# A Nanobody Against a Secretion System Sorting Domain

A β-sheet surface that mixes hydrophobic and charged side chains poses a double problem: a binder must cover the greasy patches while leaving partners for nearby charges and exposed backbone. Here a nanobody faced such a surface, with its adjoining loops, on a secretion system C-terminal sorting domain-containing protein from an Ignavibacteriota bacterium. Every structure and outcome below was computed, and no binding was measured.

Target sequence: MKNLITSVEQIDNIPVDFSLKQNYPNPFNPSTTIEYSIPSRNHVTLKVYDVLGKEVTTLVSDTKPSGNYQVSFDANNLSSGVYFYRIIAGNFQEVRKMILSK

Starting nanobody: QVQLVESGGGLVQAGASLRLSCAASGSSLLDNVVVMGWYRQAPGKQRELVAAIDVEVGFKNYADSVKGRFTISRDRAKNMVYLQMNSLKPEDTAVYYCNFARMVGGRLQSSWGQGTQVTVSS

Predicted starting complex, target first:
Amino acid sequence: MKNLITSVEQIDNIPVDFSLKQNYPNPFNPSTTIEYSIPSRNHVTLKVYDVLGKEVTTLVSDTKPSGNYQVSFDANNLSSGVYFYRIIAGNFQEVRKMILSK
Amino acid sequence: QVQLVESGGGLVQAGASLRLSCAASGSSLLDNVVVMGWYRQAPGKQRELVAAIDVEVGFKNYADSVKGRFTISRDRAKNMVYLQMNSLKPEDTAVYYCNFARMVGGRLQSSWGQGTQVTVSS
């Protein structure tokens, strides 16, 4: 079974608001970084979807303290195309588009 | 809501070409569109992606089975999306659906057309 390799790293400063940033690089091949911020302890899910809304993978599903975070996403076993990533943390929800260009 | 109408389907022989068109109405809602695409569903099979184009930079992606034969394009001024289908094979027989994916309130929502039948005979 081939795993999508991810890593999560907390960045220093304490954020004021929730945020989900645009992945970089974008387009990407095959790895990209997604940054998000939560101002208070929350259960966070960060998932990747295809253009039909079908879940491709889960990058984060865990309770996190307040902070700024980075997640590495490796899409080696996915086809080139448009994908979406969505964060849910309490009442905060946001989705962004990313482009895998192999 | 956004309403989508497909046209251009029909019955053709293998090797022929067809051009599908999708017209969108409800122009104020089109500001939130992030991806336009064509999907197809053959009898007894799940609906599958054929081609998609992202609105922002125009990146195009295709199913492996249609690469080199099909081309997606759009006309921004007319809110039209097209699928040029060349070198058609019997395996391409399906109902073809247009889809506009919109970002509304931080959620991805799809609008679908009614579909247009493409039948490719050997």
């Amino acid at each position: 079974m081939k795993n999508l390799i991810t890593s999560v790293e907390q960045i220093d400063n304490i954020p004021v608001d929730f945020s989900l940033k645009q992945n970089y690089p974008n387009p990407f091949n095959p790895s990209t970084t997604i940054e998000y911020s939560i101002p208070s302890r929350n259960h966070v899910t960060l998932k990747v979807y295809d253009v039909l809304g079908k879940e491709v993978t889960t990058l984060v599903s865990d309770t996190k303290p307040s902070g700024n975070y980075q997640v590495s996403f490796d899409a080696n076993n996915l086809s080139s195309g448009v994908y979406f990533y969505r964060i849910i943390a309490g009442n905060f929800q946001e989705v962004r588009k990313m482009i895998l260009s192999k | 809501q956004v309403q989508l109408v497909e046209s251009g389907g029909g019955l053709v022989q293998a090797g022929a070409s067809l051009r599908l068109s999708c017209a969108a109405s409800g122009s104020s809602l089109l500001d939130n569109v992030v991806v336009m695409g064509w999907y197809r569903q053959a009898p007894g099979k799940q609906r599958e992606l054929v081609a998609a184009i992202d609105v922002e930079v125009g990146f195009k992606n295709y199913a492996d089975s249609v690469k080199g034969r099909f081309t997606i394009s759009r006309d921004r001024a007319k809110n039209m999306v097209y699928l040029q289908m060349n070198s058609l094979k019997p395996e391409d027989t399906a109902v073809y659906y247009c889809n506009f994916a919109r970002m509304v309130g931080g959620r991805l929502q799809s609008s679908w057309g009614q579909g247009t039948q493409v039948t490719v005979s050997s």

Numbering runs sequentially along each chain, not by an antibody scheme. Every substitution was made in the nanobody, and each step was built on and compared with the incumbent, the best design so far.

## Val55 to Asp

Val55, in CDR2, grazed the target's Lys97. With aspartate there, the design scored level with the incumbent. The acid formed no salt bridge, apparently lying too far out to matter.

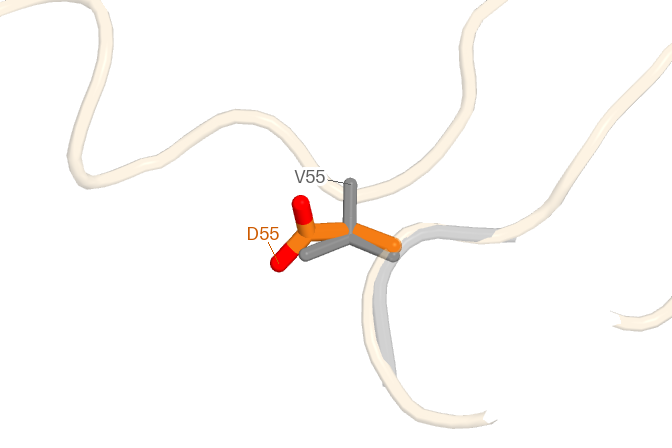
Val55 to Asp, with the old side chain gray and the new one orange; target residues, blue in the close-ups, are too distant to appear here. In every panel, a dashed line is a polar contact in that particular model; the text goes by what most predictions agree on, which may be fewer bonds.

## Val57 to Tyr

Val57, also in CDR2, only brushed the target's Ile99. Tyrosine left the score essentially unchanged. The ring rested against Ile99, but gains elsewhere came with a lost contact between the binder's Trp112 and the target's Leu52.

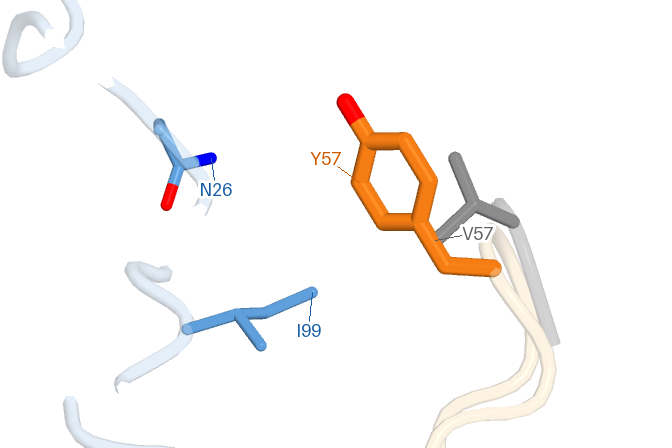
Val57 to Tyr, with the target's Asn26 and Ile99.

## Val35 to Ile and Gly106 to Asp

Val35, in CDR1, lay against the target's Val82 and Phe84, while Gly106, in CDR3, skimmed its Arg86 and Val95. The pair scored below the incumbent. No reliable binding arrangement emerged, so neither substitution could be singled out.

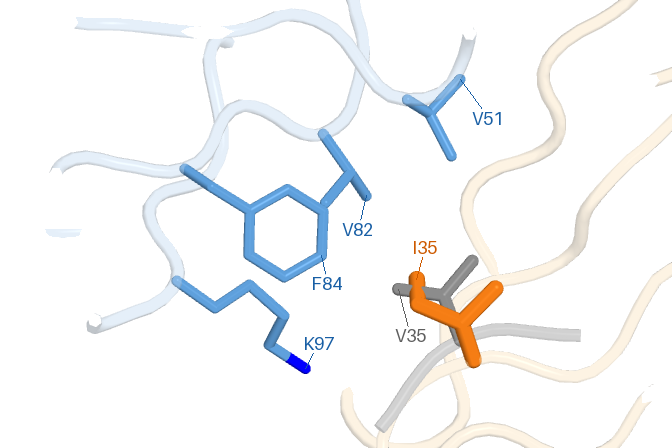
Val35 to Ile, with the target's Val51, Val82, Phe84 and Lys97.

## Gly106 to Ala and Leu108 to Tyr

Gly106 made only glancing contacts, whereas Leu108, also in CDR3, leaned on the target's Phe84. The variant scored about the same as the incumbent. Alanine reached the target's Gln93, and tyrosine covered Val51, Gly53 and Phe84 while hydrogen-bonding to the Val51 backbone. The added contacts brought no net gain.

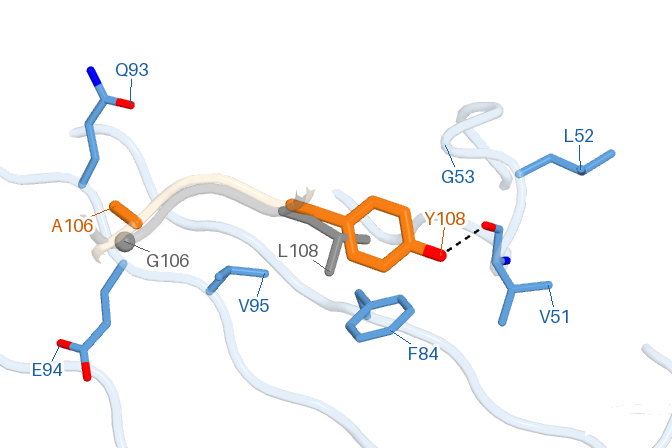
Gly106 to Ala and Leu108 to Tyr, with target residues including Val51, Phe84 and Gln93.

## Val35 to Arg and Phe59 to Tyr

Val35 covered the target's Val82 and Phe84, and Phe59, in CDR2, met its Ile99. Together the substitutions were predicted to destabilize the complex, and no dependable pose was found. A long, charged arginine may have suited the hydrophobic patch poorly, though tyrosine could share the blame.

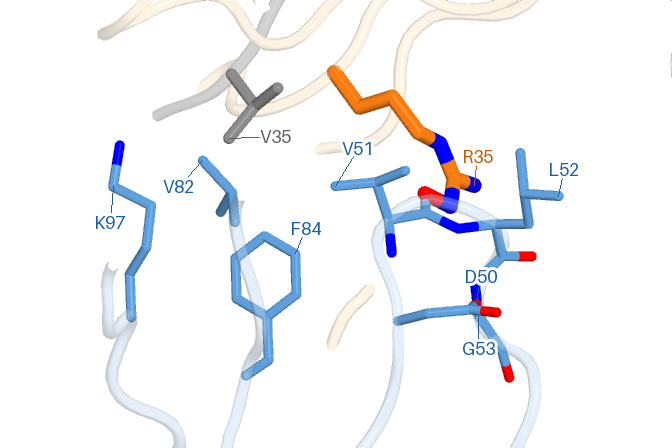
Val35 to Arg, with target residues including Val51, Val82 and Phe84.

## Asn61 to Gln

Asn61, in CDR2, sat against the target's Gly81. Glutamine scored far above the incumbent and was carried forward. It kept that contact and added a hydrogen bond to the backbone of the target's Val82, probably because the extra methylene brought its amide within reach. Elsewhere, the binder's Tyr39 bonded to the Val51 backbone and its Arg107 to Gln93, while Trp112 left Leu52.

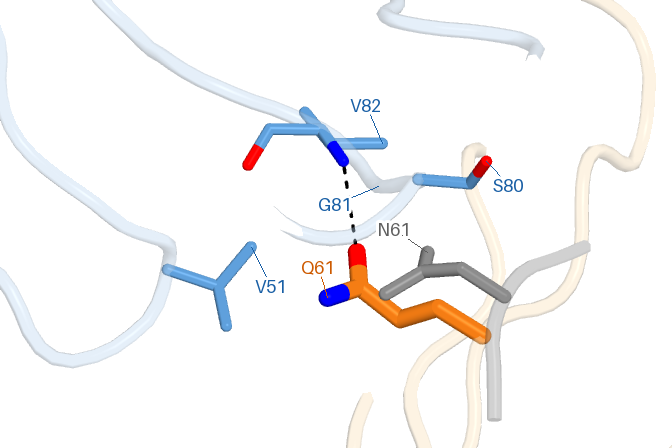
Asn61 to Gln, with the target's Val51, Ser80, Gly81 and Val82.

## Glu56 to Asp and Met103 to Ile

Glu56, in CDR2, formed a salt bridge with the target's Lys97, and Met103, in CDR3, lay along its Val95, Arg96 and Lys97. The pair was predicted to stabilize the complex, and both were kept. Aspartate preserved the bridge, while isoleucine touched only Val95 and Arg96. Lys97 gained a hydrogen bond with the binder's Val34 backbone and packing from its Asp54, although Arg107 lost its bond to Gln93. The shorter side chains may have let Lys97 settle, but their contributions could not be separated.

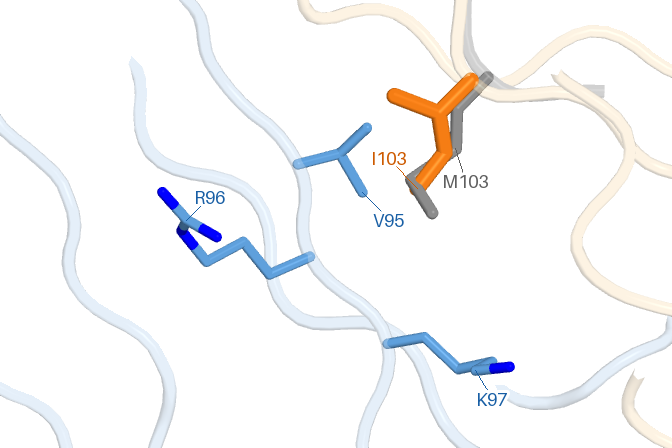
Met103 to Ile, with the target's Val95, Arg96 and Lys97.

## Gln61 to Gly and Arg107 to Lys

Gln61 held the target's Val82 backbone, and Arg107, in CDR3, sat near the like-charged Arg86. This variant scored far below the incumbent. Glycine made no lasting contact, lysine scarcely reached the target, and Tyr39 lost its bond to Val51. Removing the glutamine's anchor was a likely cause.

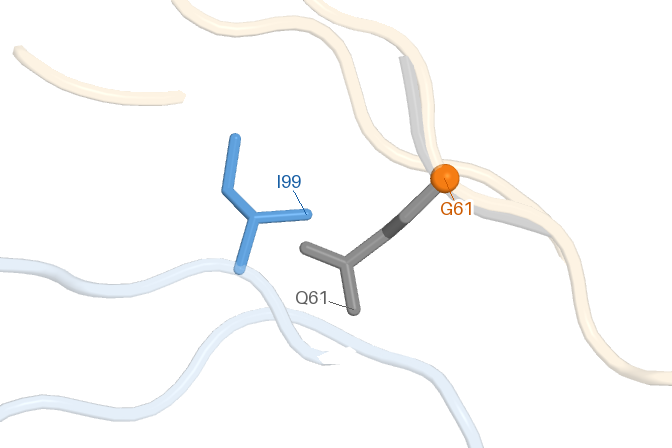
Gln61 to Gly, with the old binder laid onto the new pose and the target's Ile99 drawn.

## Gly106 to Ser and Arg107 to Phe

Gly106 now skimmed the target's Gln93, Glu94 and Val95, and Arg107 still neighbored Arg86. The design scored below the incumbent. Ser106 met Gln93 and bonded to Arg86 through its own backbone, while phenylalanine made only faint contacts. The binder's Asp54 shifted its packing from Lys97 to Ile99. These changes did not clearly explain the loss.

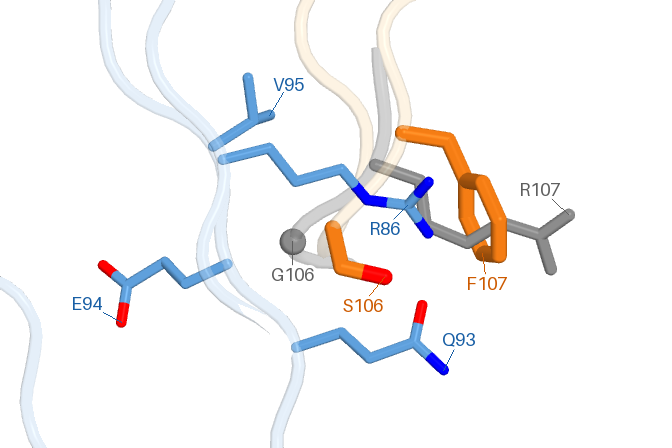
Gly106 to Ser and Arg107 to Phe, with the target's Arg86, Gln93, Glu94 and Val95.

## Arg107 to Tyr

The positive charge of Arg107 lay close to the target's Arg86. Tyrosine scored on a par with it and was not adopted. The ring lay against Arg86 and Gln93, with a hydrogen bond to the latter, suggesting that the apparent repulsion had cost little.

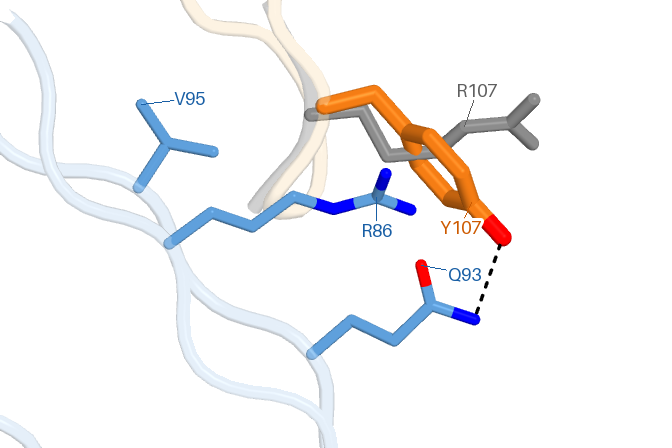
Arg107 to Tyr, with the target's Arg86, Gln93 and Val95.

## Val34 to Ala and Leu108 to Phe

Val34, in CDR1, and Leu108 both touched the target's Phe84, and the Val34 backbone bonded to Lys97. Replacing them was predicted to destabilize the complex. Alanine kept both interactions and phenylalanine additionally reached the target's Tyr49 and Val95, but the binder's Tyr39 lost its bond to Val51. Repacking around Phe84 may have disturbed that bond.

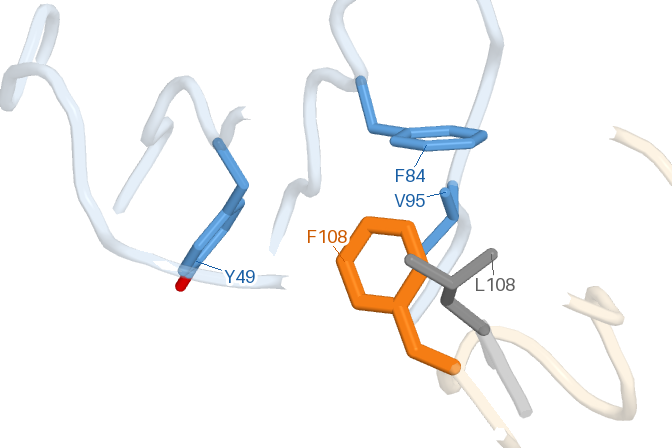
Leu108 to Phe, with the target's Tyr49, Phe84 and Val95.

## Arg107 to Lys and Leu108 to Pro

These CDR3 neighbors faced the target's Arg86 and Phe84, respectively. The variant fell far below the incumbent in score. Lysine met Tyr49 and Arg86, retaining the like charge, and proline touched Gly53 and Phe84. Despite some new contacts, the binder's Tyr39 lost its bond to Val51, Leu49 left Val51 and Phe59 left Gly81. Proline's constrained backbone may have shifted the whole fit.

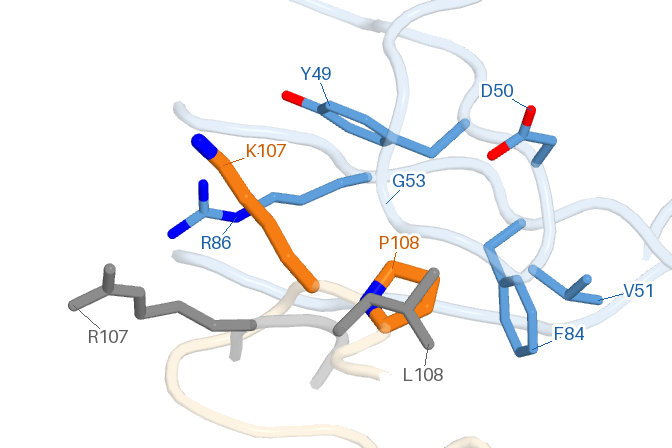
Arg107 to Lys and Leu108 to Pro, with the old binder laid onto the new pose and target residues including Tyr49, Phe84 and Arg86.

## Gln61 to Thr and Arg107 to Met

Gln61 engaged the target's Gly81 and Val82, while Arg107 lay beside Arg86. The pair was predicted to destabilize the complex severely. Methionine hardly touched the target, and threonine kept Gly81 but seemed too short to bond to Val82.

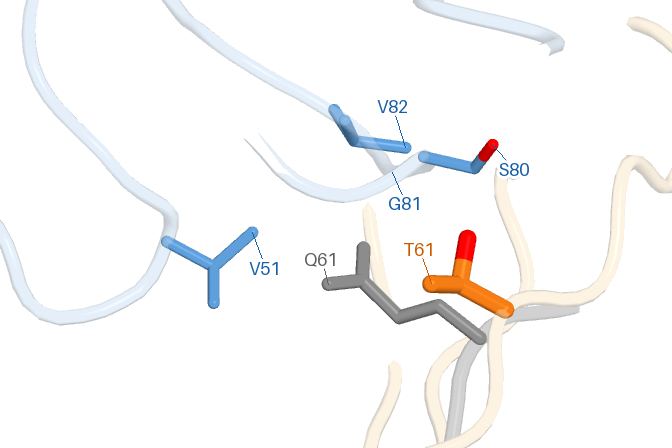
Gln61 to Thr, with the target's Val51, Ser80, Gly81 and Val82.

## Phe59 to Met and Gln61 to Ser

Phe59 spanned the target's Gly81, Ile99 and Ser101, beside the bond from Gln61 to Val82. This design scored far below the incumbent. Methionine kept the ring's partners and added Leu100, but serine only grazed the surface. The missing backbone bond was again a plausible cause, this time with Arg107 intact.

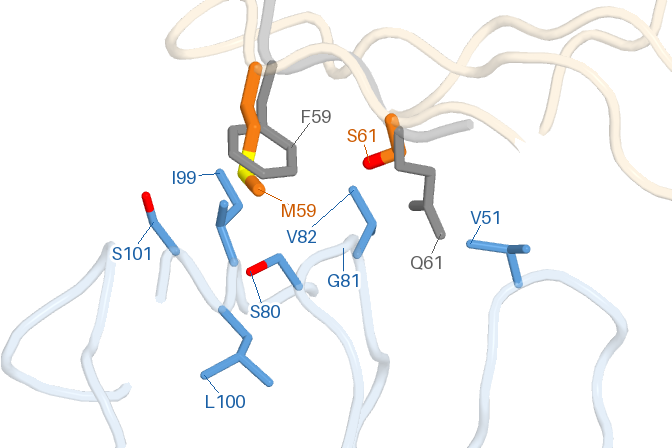
Phe59 to Met and Gln61 to Ser, with target residues including Gly81, Val82 and Ile99.

## Val34 to Trp and Arg107 to Asn

Val34 touched the target's Phe84 and bonded to Lys97 through its backbone; Arg107 flanked Arg86. A large destabilization was predicted. Asparagine hydrogen-bonded to Arg86, and tryptophan spread across Phe84, Val95, Arg96 and Lys97. However, both the bond from position 34 to Lys97 and that from Tyr39 to Val51 disappeared, perhaps because the indole wedged the partners apart.

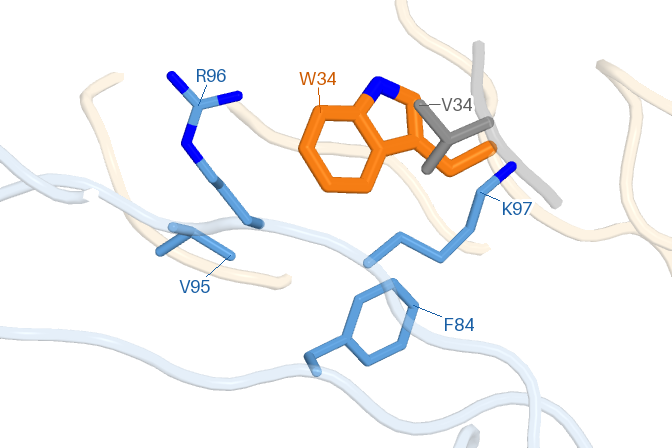
Val34 to Trp, with the target's Phe84, Val95, Arg96 and Lys97.

## Gly106 to Asn and Leu108 to Phe

Gly106 hovered over the target's Gln93 to Val95, and Leu108 rested on Phe84. The combination scored far below the incumbent. Asparagine met Gln93 and phenylalanine stayed on Phe84, so the contacts offered no clear explanation.

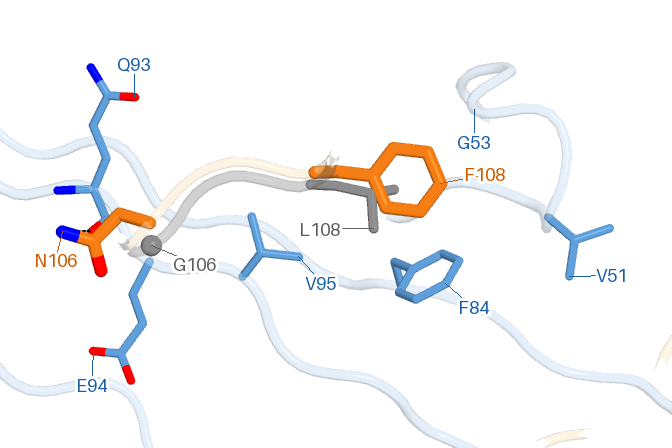
Gly106 to Asn and Leu108 to Phe, with target residues including Phe84 and Gln93.

## Asp54 to Trp and Gly106 to Leu

Asp54, in CDR2, formed a salt bridge with the target's Lys97, while Gly106 had only light contacts. The substitutions were predicted to destabilize the complex greatly, and no trustworthy pose resulted. Trading the lysine's counter-charge for a bulky ring was a likely contributor.

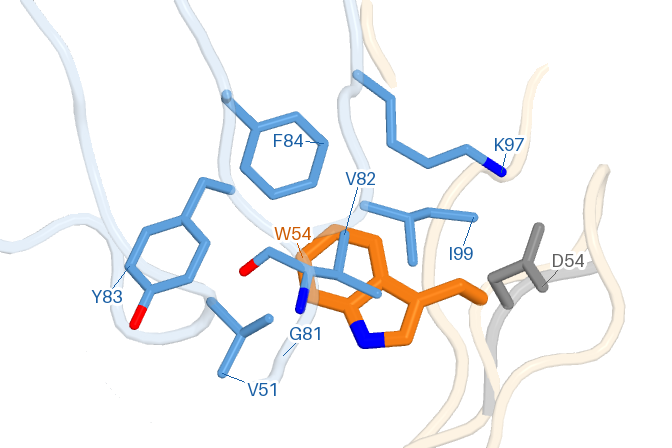
Asp54 to Trp, with the variant laid onto the earlier design's pose and target residues including Phe84, Lys97 and Ile99.

## Val55 to Ala and Ala101 to Lys

Val55 brushed the target's Lys97, and Ala101, in CDR3, had no persistent contact. The variant scored above the incumbent and replaced it. Ala55 stayed peripheral, while lysine lay across the target's Val51 and Phe84 and hydrogen-bonded to the Val51 backbone. The binder's Asp54 also reached Ile99, and Arg107 regained Gln93. Lysine's hydrocarbon stem and polar tip plausibly suited this mixed surface, though it was never tested alone.

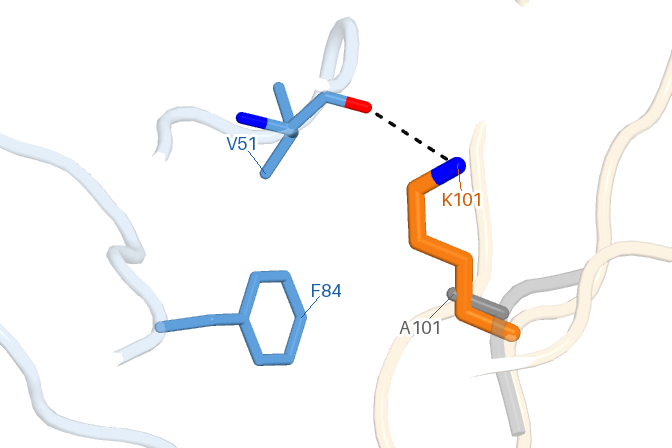
Ala101 to Lys, with the target's Val51 and Phe84.

## Ala55 to Asp and Gln61 to Asp

Ala55 lay at the fringe of the target's Lys97, and Gln61 engaged Gly81 and the Val82 backbone. The two acids scored below the incumbent. Asp55 remained marginal and Asp61 kept both interactions, but the binder's Val35 lost Val82. Since Asp55 had earlier been harmless, suspicion fell on Asp61, whose shorter, charged side chain may have made the bond at greater cost.

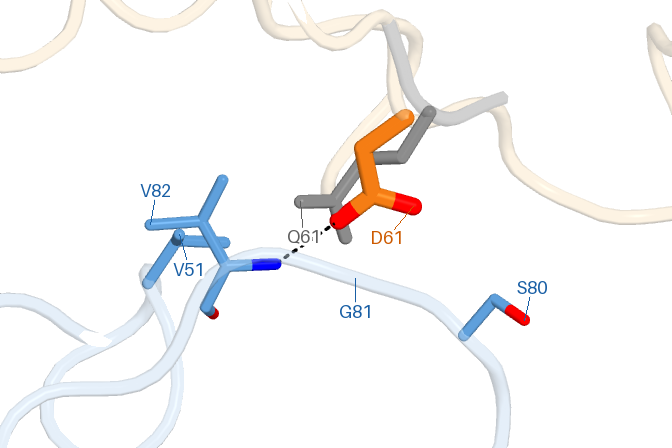
Gln61 to Asp, with the target's Val51, Ser80, Gly81 and Val82.

## The resulting design

The best design carried Ala55, Asp56, Gln61, Lys101 and Ile103. It scored far above the start, and its interface was predicted with confidence.

Final nanobody: QVQLVESGGGLVQAGASLRLSCAASGSSLLDNVVVMGWYRQAPGKQRELVAAIDADVGFKQYADSVKGRFTISRDRAKNMVYLQMNSLKPEDTAVYYCNFKRIVGGRLQSSWGQGTQVTVSS

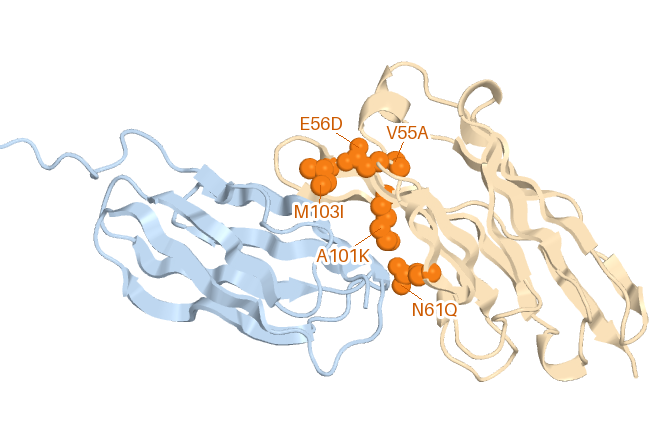
The final complex, with the target pale blue, the binder pale orange and the side chains that differ from the start as orange spheres.

## What the target asked of a binder

The predictions favored compact hydrophobic side chains, the binder's Val34, Val35 and Leu108, around the target's Phe84, with Phe59 over Ile99 and Ile103 on Val95. They also favored polar partners for exposed target backbone: above all a long, neutral Gln61 for Val82, along with Tyr39 and Lys101 for Val51. The target's Lys97 was served by an acid at binder position 54 and the backbone of position 34.

Positions 55, 57 and 107 tolerated some variation. Although tested only in paired substitutions, the changes to avoid appeared to be shortening Gln61, adding bulk at 34, 35 or 54, placing proline or phenylalanine at 108, and enlarging Gly106 beyond alanine. Extra contact alone was a poor guide to predicted stability, particularly when it came at the expense of a backbone hydrogen bond.